Researcher: The target is the cell shape determination protein CcmA from Pseudomonadota, possibly just one domain of it. What is the site like?

Modeller: It is mostly strands and loops, mixing polar and acidic side chains with hydrophobic patches. All structures and effects here are computed rather than measured, with outcomes reflecting how a model judges the interface.

Researcher: The target sequence is: MESHGGKIEGPFAVDRDLTIHGMVAGQATVRSGCRLVLRGTVTSDLVIEPGAYAAVHGMVNGTVINQGGHVEIHGMVGAVVDTAPSSRTVIAHGAVITRRT

The starting antibody Fv, numbered sequentially along each chain, is: VH: EVQLQESGPSLVKPSQTLSLTCSVTGDSITLNRHSWIRKFPGNKLEYMGYINFDGNTRYHPSLKSRISITRDTSKNQYYLQLNSVTTEDTATYYCASDSRYVWGAGTTVTVSS VL: DIVLTQSPATLSVTPGDSVSLSCRASQSVGNHLHWYQQKSHESPRLLIKYRVVRASGIPSRFSGSGSGTDFTLSINSVETEDFGMYFCQQQGRYTLTFGGGTKLEIK

Co-folded model of the target and the binder:
Amino acid sequence: MESHGGKIEGPFAVDRDLTIHGMVAGQATVRSGCRLVLRGTVTSDLVIEPGAYAAVHGMVNGTVINQGGHVEIHGMVGAVVDTAPSSRTVIAHGAVITRRT
Amino acid sequence: EVQLQESGPSLVKPSQTLSLTCSVTGDSITLNRHSWIRKFPGNKLEYMGYINFDGNTRYHPSLKSRISITRDTSKNQYYLQLNSVTTEDTATYYCASDSRYVWGAGTTVTVSS
Amino acid sequence: DIVLTQSPATLSVTPGDSVSLSCRASQSVGNHLHWYQQKSHESPRLLIKYRVVRASGIPSRFSGSGSGTDFTLSINSVETEDFGMYFCQQQGRYTLTFGGGTKLEIK
């Protein structure tokens, strides 16, 4: 799986399987059929398209918006929203959700 | 909480340079894209351009020859300069954080002799 | 540029009425359609991001729907604090563009 350690300008599309150790400055979107392992930071929202996968070990300062993919949250996120019946979001025991509304 | 506030003159003469400041609190201008937007008297909105996290800029093509967006990261401020203004530049000017979806309250600038 | 066409230009309603505001894009904007409210002498306030996601602190009477080129903001049982301007914005393609707005006013 490809790895990236630097800063990336958002909005940023994850259009291949990718591990991010650095930062996305803005929004990120995981395209259908693609897998993201986030060990760094997304400073705004993370959007997961139908049929996409994301494992969040690092941080999402904004909202994780699951539009019908599979998301595992192990790190820290601002909020989580599932927008489709097919959204599968798993929140691990050690995860922190900082905005609870 | 992210807040943005515009400051600068409310009246500028034709052919002069309009200069505005955006002061940002609650977010760092080095982490997100920040923009200038204006609303004309007929309520039409125009996205003027942005400064990115690394200081790179992108401008609306119609303004490219006379717009400059700069920043001072130590003050967490960014600036608009619009050269050679005419009465058609009369508008309410907003600064905004694109990633946070937050705008300033706006400052009305009239271009008149 | 992507043109966003909002309709109607003005909606006159009584508190308690339910309304729908339309935003139509000249070409697809994907998920990147946002809705803002602006009252007189105030900052624009984010209501809905990504077509359907309510911003933090926005009452559940506000909802968004639509996809592709046709988008709707719905207000279920308008309250007196809801009167003001509503506009859509696309963030999917540079140059970023805005709709012309819908004014929601008391009948």
């Amino acid at each position: 799986m490809e790895s990236h350690g630097g800063k990336i300008e958002g909005p940023f599309a994850v259009d291949r399987d990718l591990t991010i150790h650095g930062m996305v400055a803005g929004q990120a979107t995981v395209r259908s059929g693609c897998r993201l392992v986030l060990r760094g930071t997304v400073t705004s929202d993370l959007v997961i398209e139908p049929g996409a996968y994301a494992a969040v070990h690092g941080m999402v300062n904004g909202t994780v918006i699951n539009q019908g993919g599979h998301v595992e949250i192990h790190g820290m996120v601002g909020a989580v929203v599932d927008t489709a019946p097919s959204s599968r979001t798993v929140i691990a025991h050690g995860a922190v959700i900082t905005r609870r509304t | 909480e992210v807040q943005l506030q515009e400051s600068g003159p409310s009246l500028v003469k034709p052919s002069q340079t309009l200069s505005l400041t955006c002061s940002v609190t609650g977010d760092s201008i080095t982490l997100n894209r920040h923009s200038w937007i204006r609303k004309f008297p007929g309520n039409k909105l125009e996205y003027m351009g942005y400064i990115n996290f690394d200081g790179n800029t992108r401008y609306h093509p119609s303004l490219k020859s006379r717009i400059s967006i700069t920043r001072d990261t130590s003050k967490n401020q960014y600036y608009l300069q619009l050269n050679s203004v005419t009465t058609e530049d009369t508008a309410t000017y907003y600064c905004a954080s694109d990633s946070r979806y937050v705008w300033g309250a706006g400052t009305t600038v009239t271009v008149s002799s | 540029d992507i043109v966003l066409t909002q309709s109607p230009a003005t909606l006159s309603v009584t508190p308690g009425d339910s309304v729908s505001l339309s935003c139509r894009a000249s070409q697809s904007v994907g998920n990147h359609l946002h809705w803002y409210q602006q009252k007189s002498h105030e900052s624009p306030r984010l209501l809905i991001k990504y077509r359907v996601v309510r911003a933090s602190g926005i009452p559940s009477r506000f909802s968004g729907s639509g996809s592709g080129t046709d988008f709707t903001l719905s207000i279920n049982s308008v309250e007196t604090e809801d009167f003001g301007m509503y506009f859509c914005q696309q963030q999917g393609r540079y140059t970023l563009t805005f709709g012309g707005g819908t004014k929601l006013e008391i009948k």

The first trial is VH N32->Y, in CDR-H1. What happens?

Modeller: It ranks far worse than the start. The asparagine hydrogen-bonds to target T43, while the tyrosine variant has no reliable pose. A bulky ring probably cannot reproduce that short polar link.

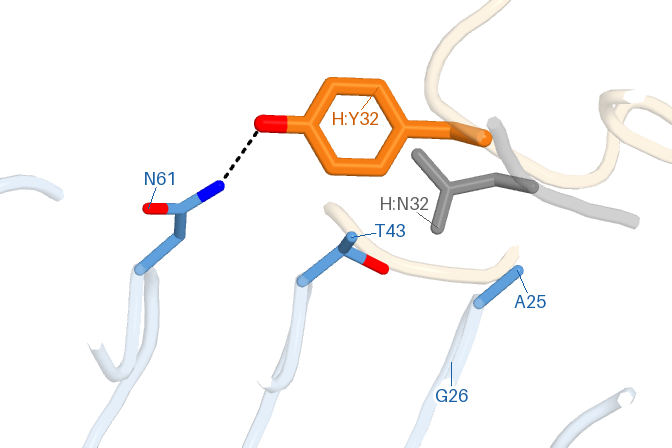
VH N32->Y near target A25, G26, T43 and N61, with the old side chain gray, the new one orange and target residues blue. The close-ups each come from a single predicted structure, whose polar contacts are dashed; a bond that most other predictions lack is treated as absent in the text.

Researcher: What about VH Y50->F, in CDR-H2?

Modeller: That is a predicted gain, and it becomes the baseline. Both rings only graze target E9, so the contacts don't explain it. The hydroxyl appears dispensable here.

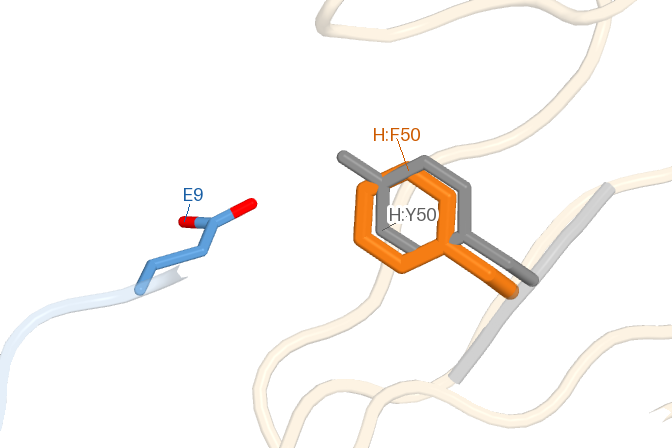
VH Y50->F beside target E9.

Researcher: And VL L96->V, in CDR-L3?

Modeller: It ranks better and is carried forward. Neither leucine nor valine keeps a steady contact with the target. Any benefit is presumably indirect, perhaps through how the smaller side chain fits within the antibody.

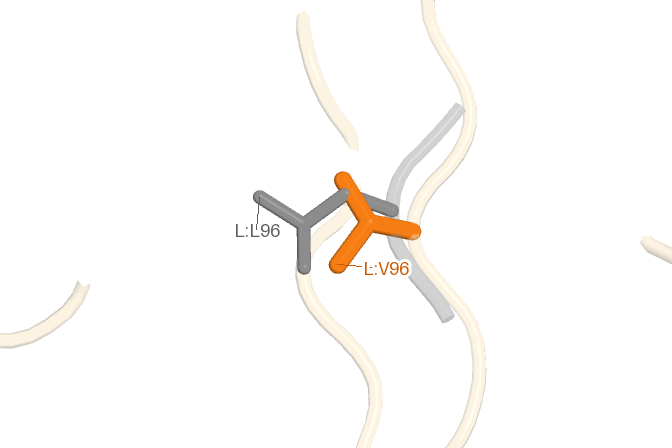
VL L96->V, with no target residue close enough to show.

Researcher: In the same loop, how does VL G92->F fare?

Modeller: It is expected to be a much weaker binder. Glycine brushes target P11, and phenylalanine finds no lasting contact. So faint a contact hardly accounts for the drop; the loop may need glycine's small size or backbone freedom.

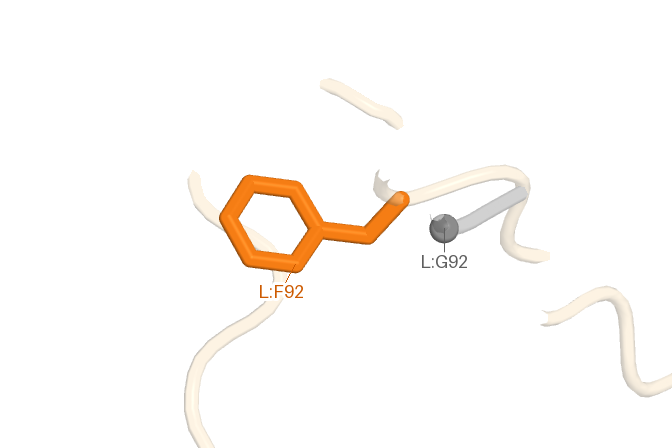
VL G92->F, with no target residue within drawing range.

Researcher: What does its neighbour VL Q91->L do?

Modeller: It ranks about the same, so the baseline keeps glutamine. The hydrogen bond to target Q27 disappears, and leucine only skims P11 and Q27. Meanwhile VL R93 starts packing against target E9 and hydrogen-bonding to its backbone, which may offset the loss.

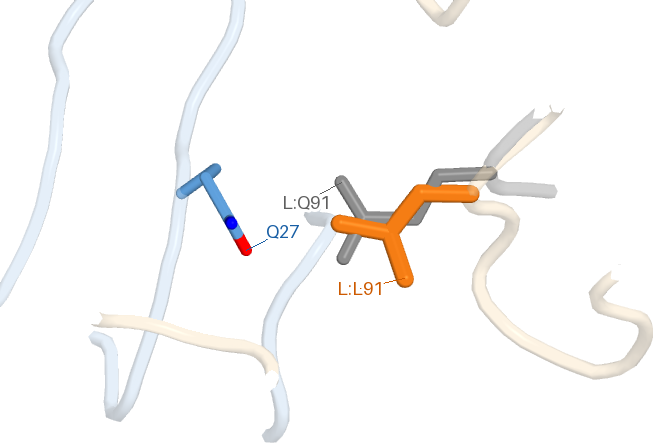
VL Q91->L beside target Q27.

Researcher: Back in CDR-H2, what comes of VH F50->I?

Modeller: It is expected to be a stronger binder, and becomes the baseline. Isoleucine gives up the ring's faint touch on target E9, but VH R58 gains a salt bridge to that glutamate. VL Y50 also gains packing on target Q27 while losing a hydrogen bond to D45. Tyrosine to phenylalanine to isoleucine suggests that a smaller, nonpolar side chain here lets neighbours settle more favorably.

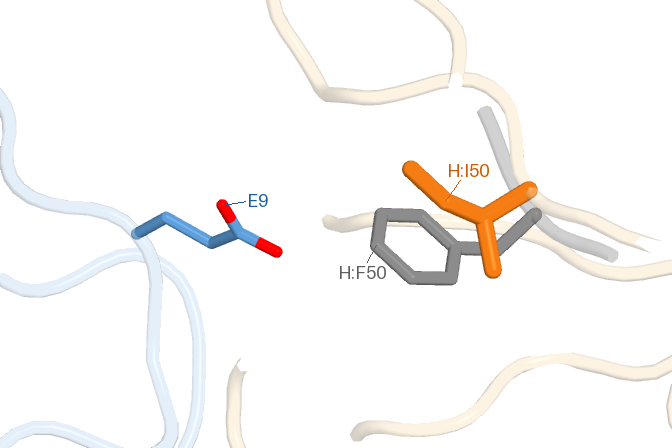
VH F50->I near target E9.

Researcher: Next is VH F53->R, also in CDR-H2.

Modeller: That brings a large predicted loss. Phenylalanine lies against target K7, I8, E9 and A25, whereas arginine leaves the placement uncertain. This patch seems to suit a flat hydrophobic ring, and a positive charge near K7 may be repelled.

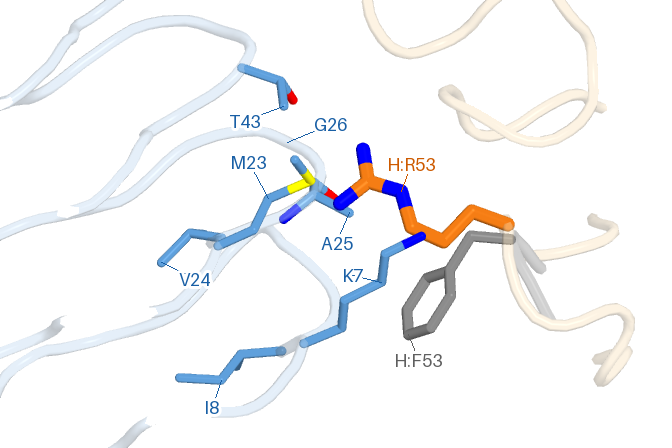
VH F53->R, overlaid on the earlier pose, near target K7, I8, M23 and A25.

Researcher: How about VH Y101->F, in CDR-H3?

Modeller: It ranks far worse. Tyrosine packs against target Q27 and hydrogen-bonds to both Q27 and D45; with phenylalanine, no dependable pose emerges. Since only the hydroxyl is removed, its hydrogen bonding is probably central.

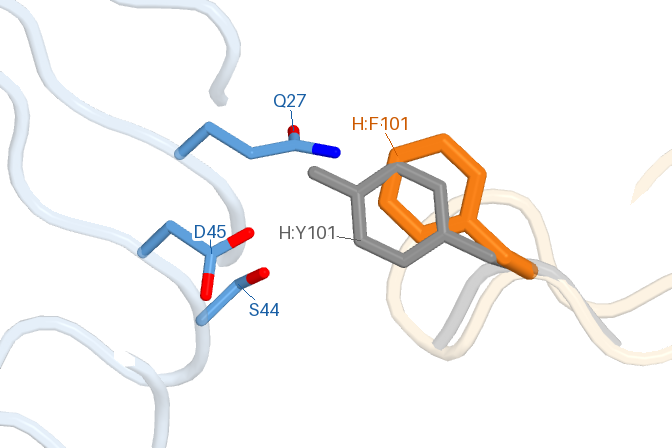
VH Y101->F, overlaid on the earlier pose, near target Q27, S44 and D45.

Researcher: What is the result for VH R58->M, in CDR-H2?

Modeller: The variant is expected to be a much weaker binder. Arginine forms a salt bridge with target E9. Methionine is long but uncharged, so it cannot pair that way, and the model no longer places the antibody with confidence.

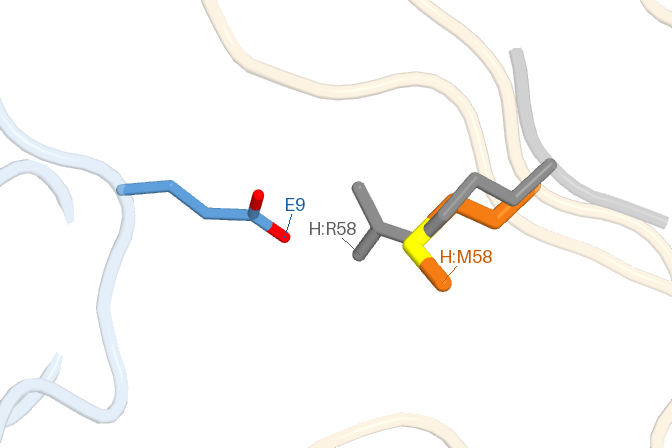
VH R58->M, overlaid on the earlier pose, near target E9.

Researcher: And VH R58->K?

Modeller: It ranks worse, though less severely than methionine. Lysine keeps the charge but makes no steady target contact. VH R33 also loses its salt bridge to target E9, and both the VH D98 backbone hydrogen bond and VL Y50 packing at target Q27 disappear. Charge alone seems insufficient; arginine's reach and broad guanidinium group probably matter too.

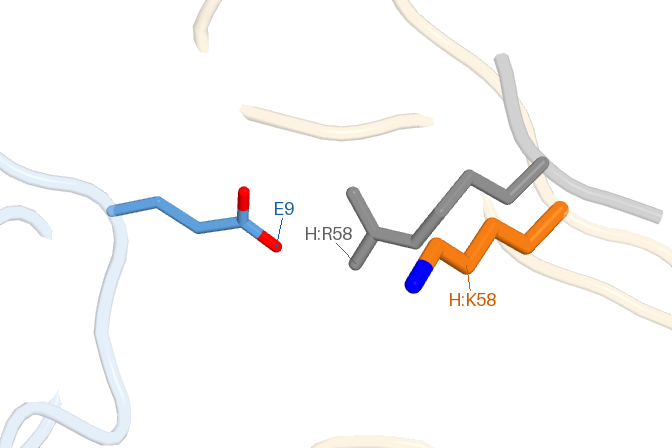
VH R58->K near target E9.

Researcher: Over in CDR-L2, what follows from VL Y50->E?

Modeller: A large predicted loss. The tyrosine covers target Q27, D45, V47 and I65, and the glutamate variant has no trustworthy pose. It likely sacrifices hydrophobic packing while bringing a negative charge close to D45.

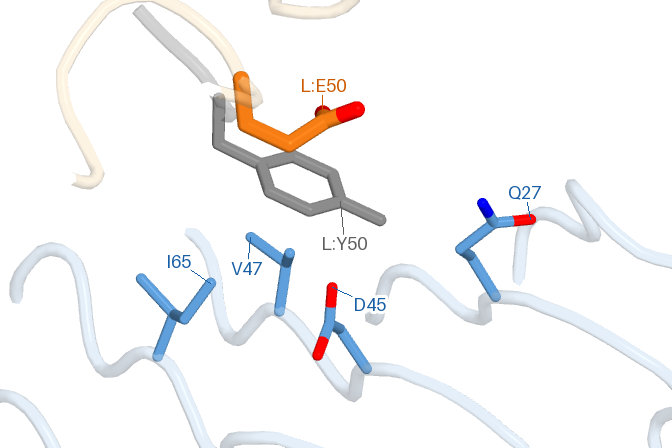
VL Y50->E, overlaid on the earlier pose, near target Q27, D45, V47 and I65.

Researcher: Where does the adjacent framework mutation VL K49->H rank?

Modeller: Far worse than the baseline. Lysine packs against target D45, forms a salt bridge with it and hydrogen-bonds to T63. With histidine the pose is unresolved, plausibly because a shorter, mostly neutral side chain cannot serve both partners.

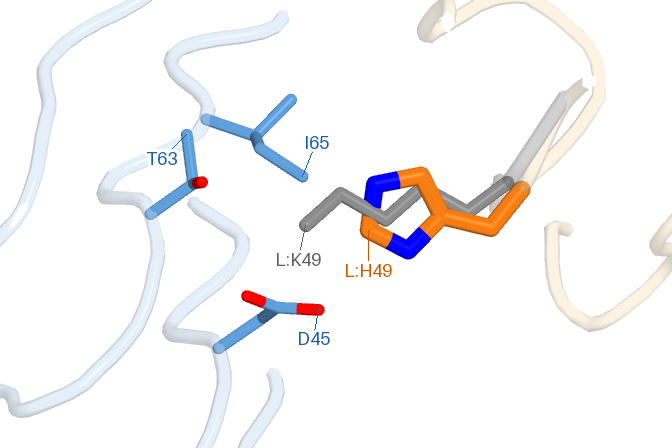
VL K49->H, overlaid on the earlier pose, near target D45, T63 and I65.

Researcher: What about VH R100->K, in CDR-H3?

Modeller: That is expected to be a far weaker binder. Arginine hydrogen-bonds to the backbone of target T43, and lysine yields no convincing pose. With charge preserved, the likely difference is arginine's length and hydrogen-bonding geometry.

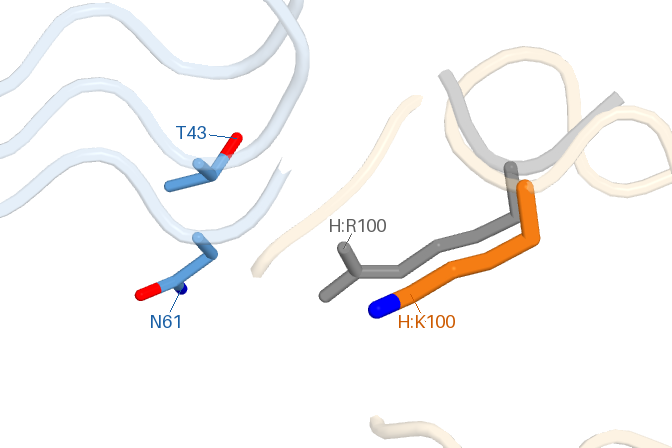
VH R100->K, overlaid on the earlier pose, near target T43 and N61.

Researcher: Returning to CDR-L3, how does VL G92->P do?

Modeller: It ranks far worse. Proline grazes target P11 just as glycine does, but target Q27 loses its packing with VL Y50 and its hydrogen bond with VL Q91. Taken with the phenylalanine trial, this suggests that glycine allows a loop shape that bulkier or stiffer residues disturb.

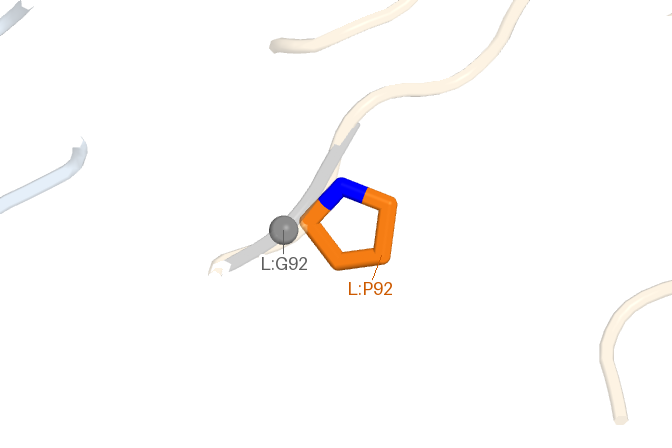
VL G92->P, with no target residue near enough to appear.

Researcher: What is the effect of VH R33->H, in CDR-H1?

Modeller: The predicted loss is large. Arginine packs against target E9 and forms a salt bridge with it. Histidine instead hydrogen-bonds to the backbone of target G10 and A25 and rests on A25. Elsewhere, new contacts link VH L31 to target T43, VH F53 to M23 and VL Y50 to D45. However, VH D98 and VL Y50 lose hold of target Q27, and VL K49 stops packing on D45. The rearranged interface apparently cannot make up for the lost charge pair and these supporting contacts.

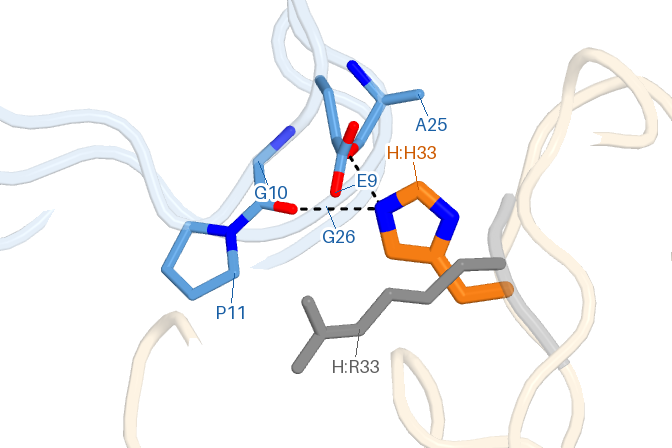
VH R33->H among target E9, G10, P11, A25 and G26.

Researcher: And VL H32->F, in CDR-L1?

Modeller: It is expected to be a much weaker binder. Histidine packs against target P11, while phenylalanine leaves the pose in doubt. Either ring could in principle stack on proline, so that contact offers little explanation; histidine's smaller size or polarity may matter.

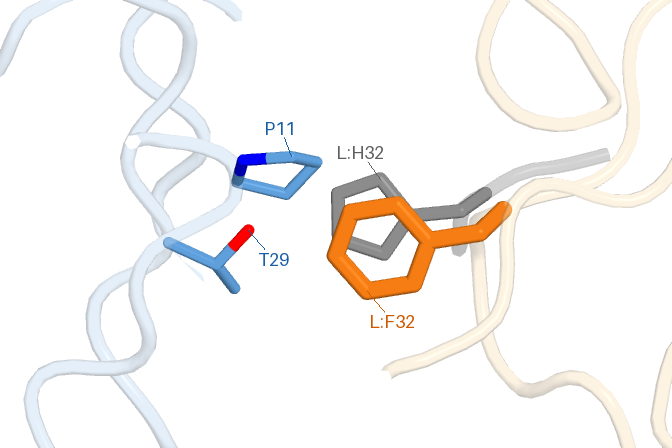
VL H32->F, overlaid on the earlier pose, near target P11 and T29.

Researcher: Which design is best overall?

Modeller: The one carrying VH Y50->I, reached through phenylalanine, and VL L96->V. It ranks far better than the start, with a confidently predicted interface. Its sequence is: VH: EVQLQESGPSLVKPSQTLSLTCSVTGDSITLNRHSWIRKFPGNKLEYMGIINFDGNTRYHPSLKSRISITRDTSKNQYYLQLNSVTTEDTATYYCASDSRYVWGAGTTVTVSS VL: DIVLTQSPATLSVTPGDSVSLSCRASQSVGNHLHWYQQKSHESPRLLIKYRVVRASGIPSRFSGSGSGTDFTLSINSVETEDFGMYFCQQQGRYTVTFGGGTKLEIK

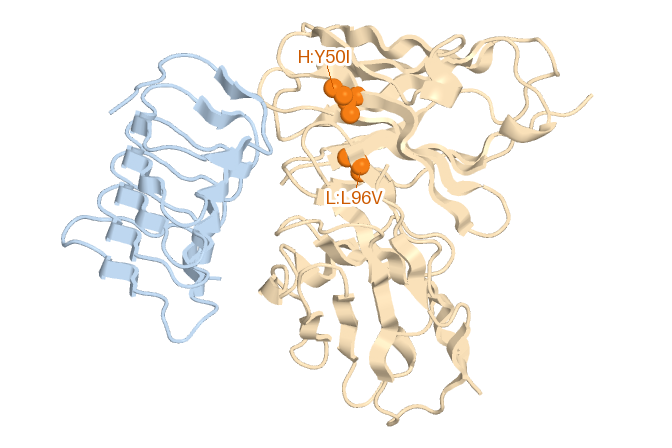
The final complex, with the target pale blue, the binder pale orange and side chains that differ from the start as orange spheres.

Researcher: So what does this target want from a binder?

Modeller: The predictions favor arginines at VH R33 and VH R58 to pair with target E9. Around target D45 and Q27, they favor the charge of VL K49, the hydroxyl of VH Y101 and the ring of VL Y50, which also covers target V47 and I65. VH F53 supplies an aromatic surface for target K7, I8 and A25. At target T43, they prefer the compact amide of VH N32 and the guanidinium of VH R100, and near target P11, VL H32 and the flexible VL G92.

They disfavor adding bulk at VH N32 or VL G92, stiffening that glycine position, or replacing the contacting aromatics with charges. Even arginine to lysine is costly in both places tried. The predicted gains come from smaller hydrophobic side chains, isoleucine at VH position 50 and valine at VL position 96, neither of which steadily touches the target.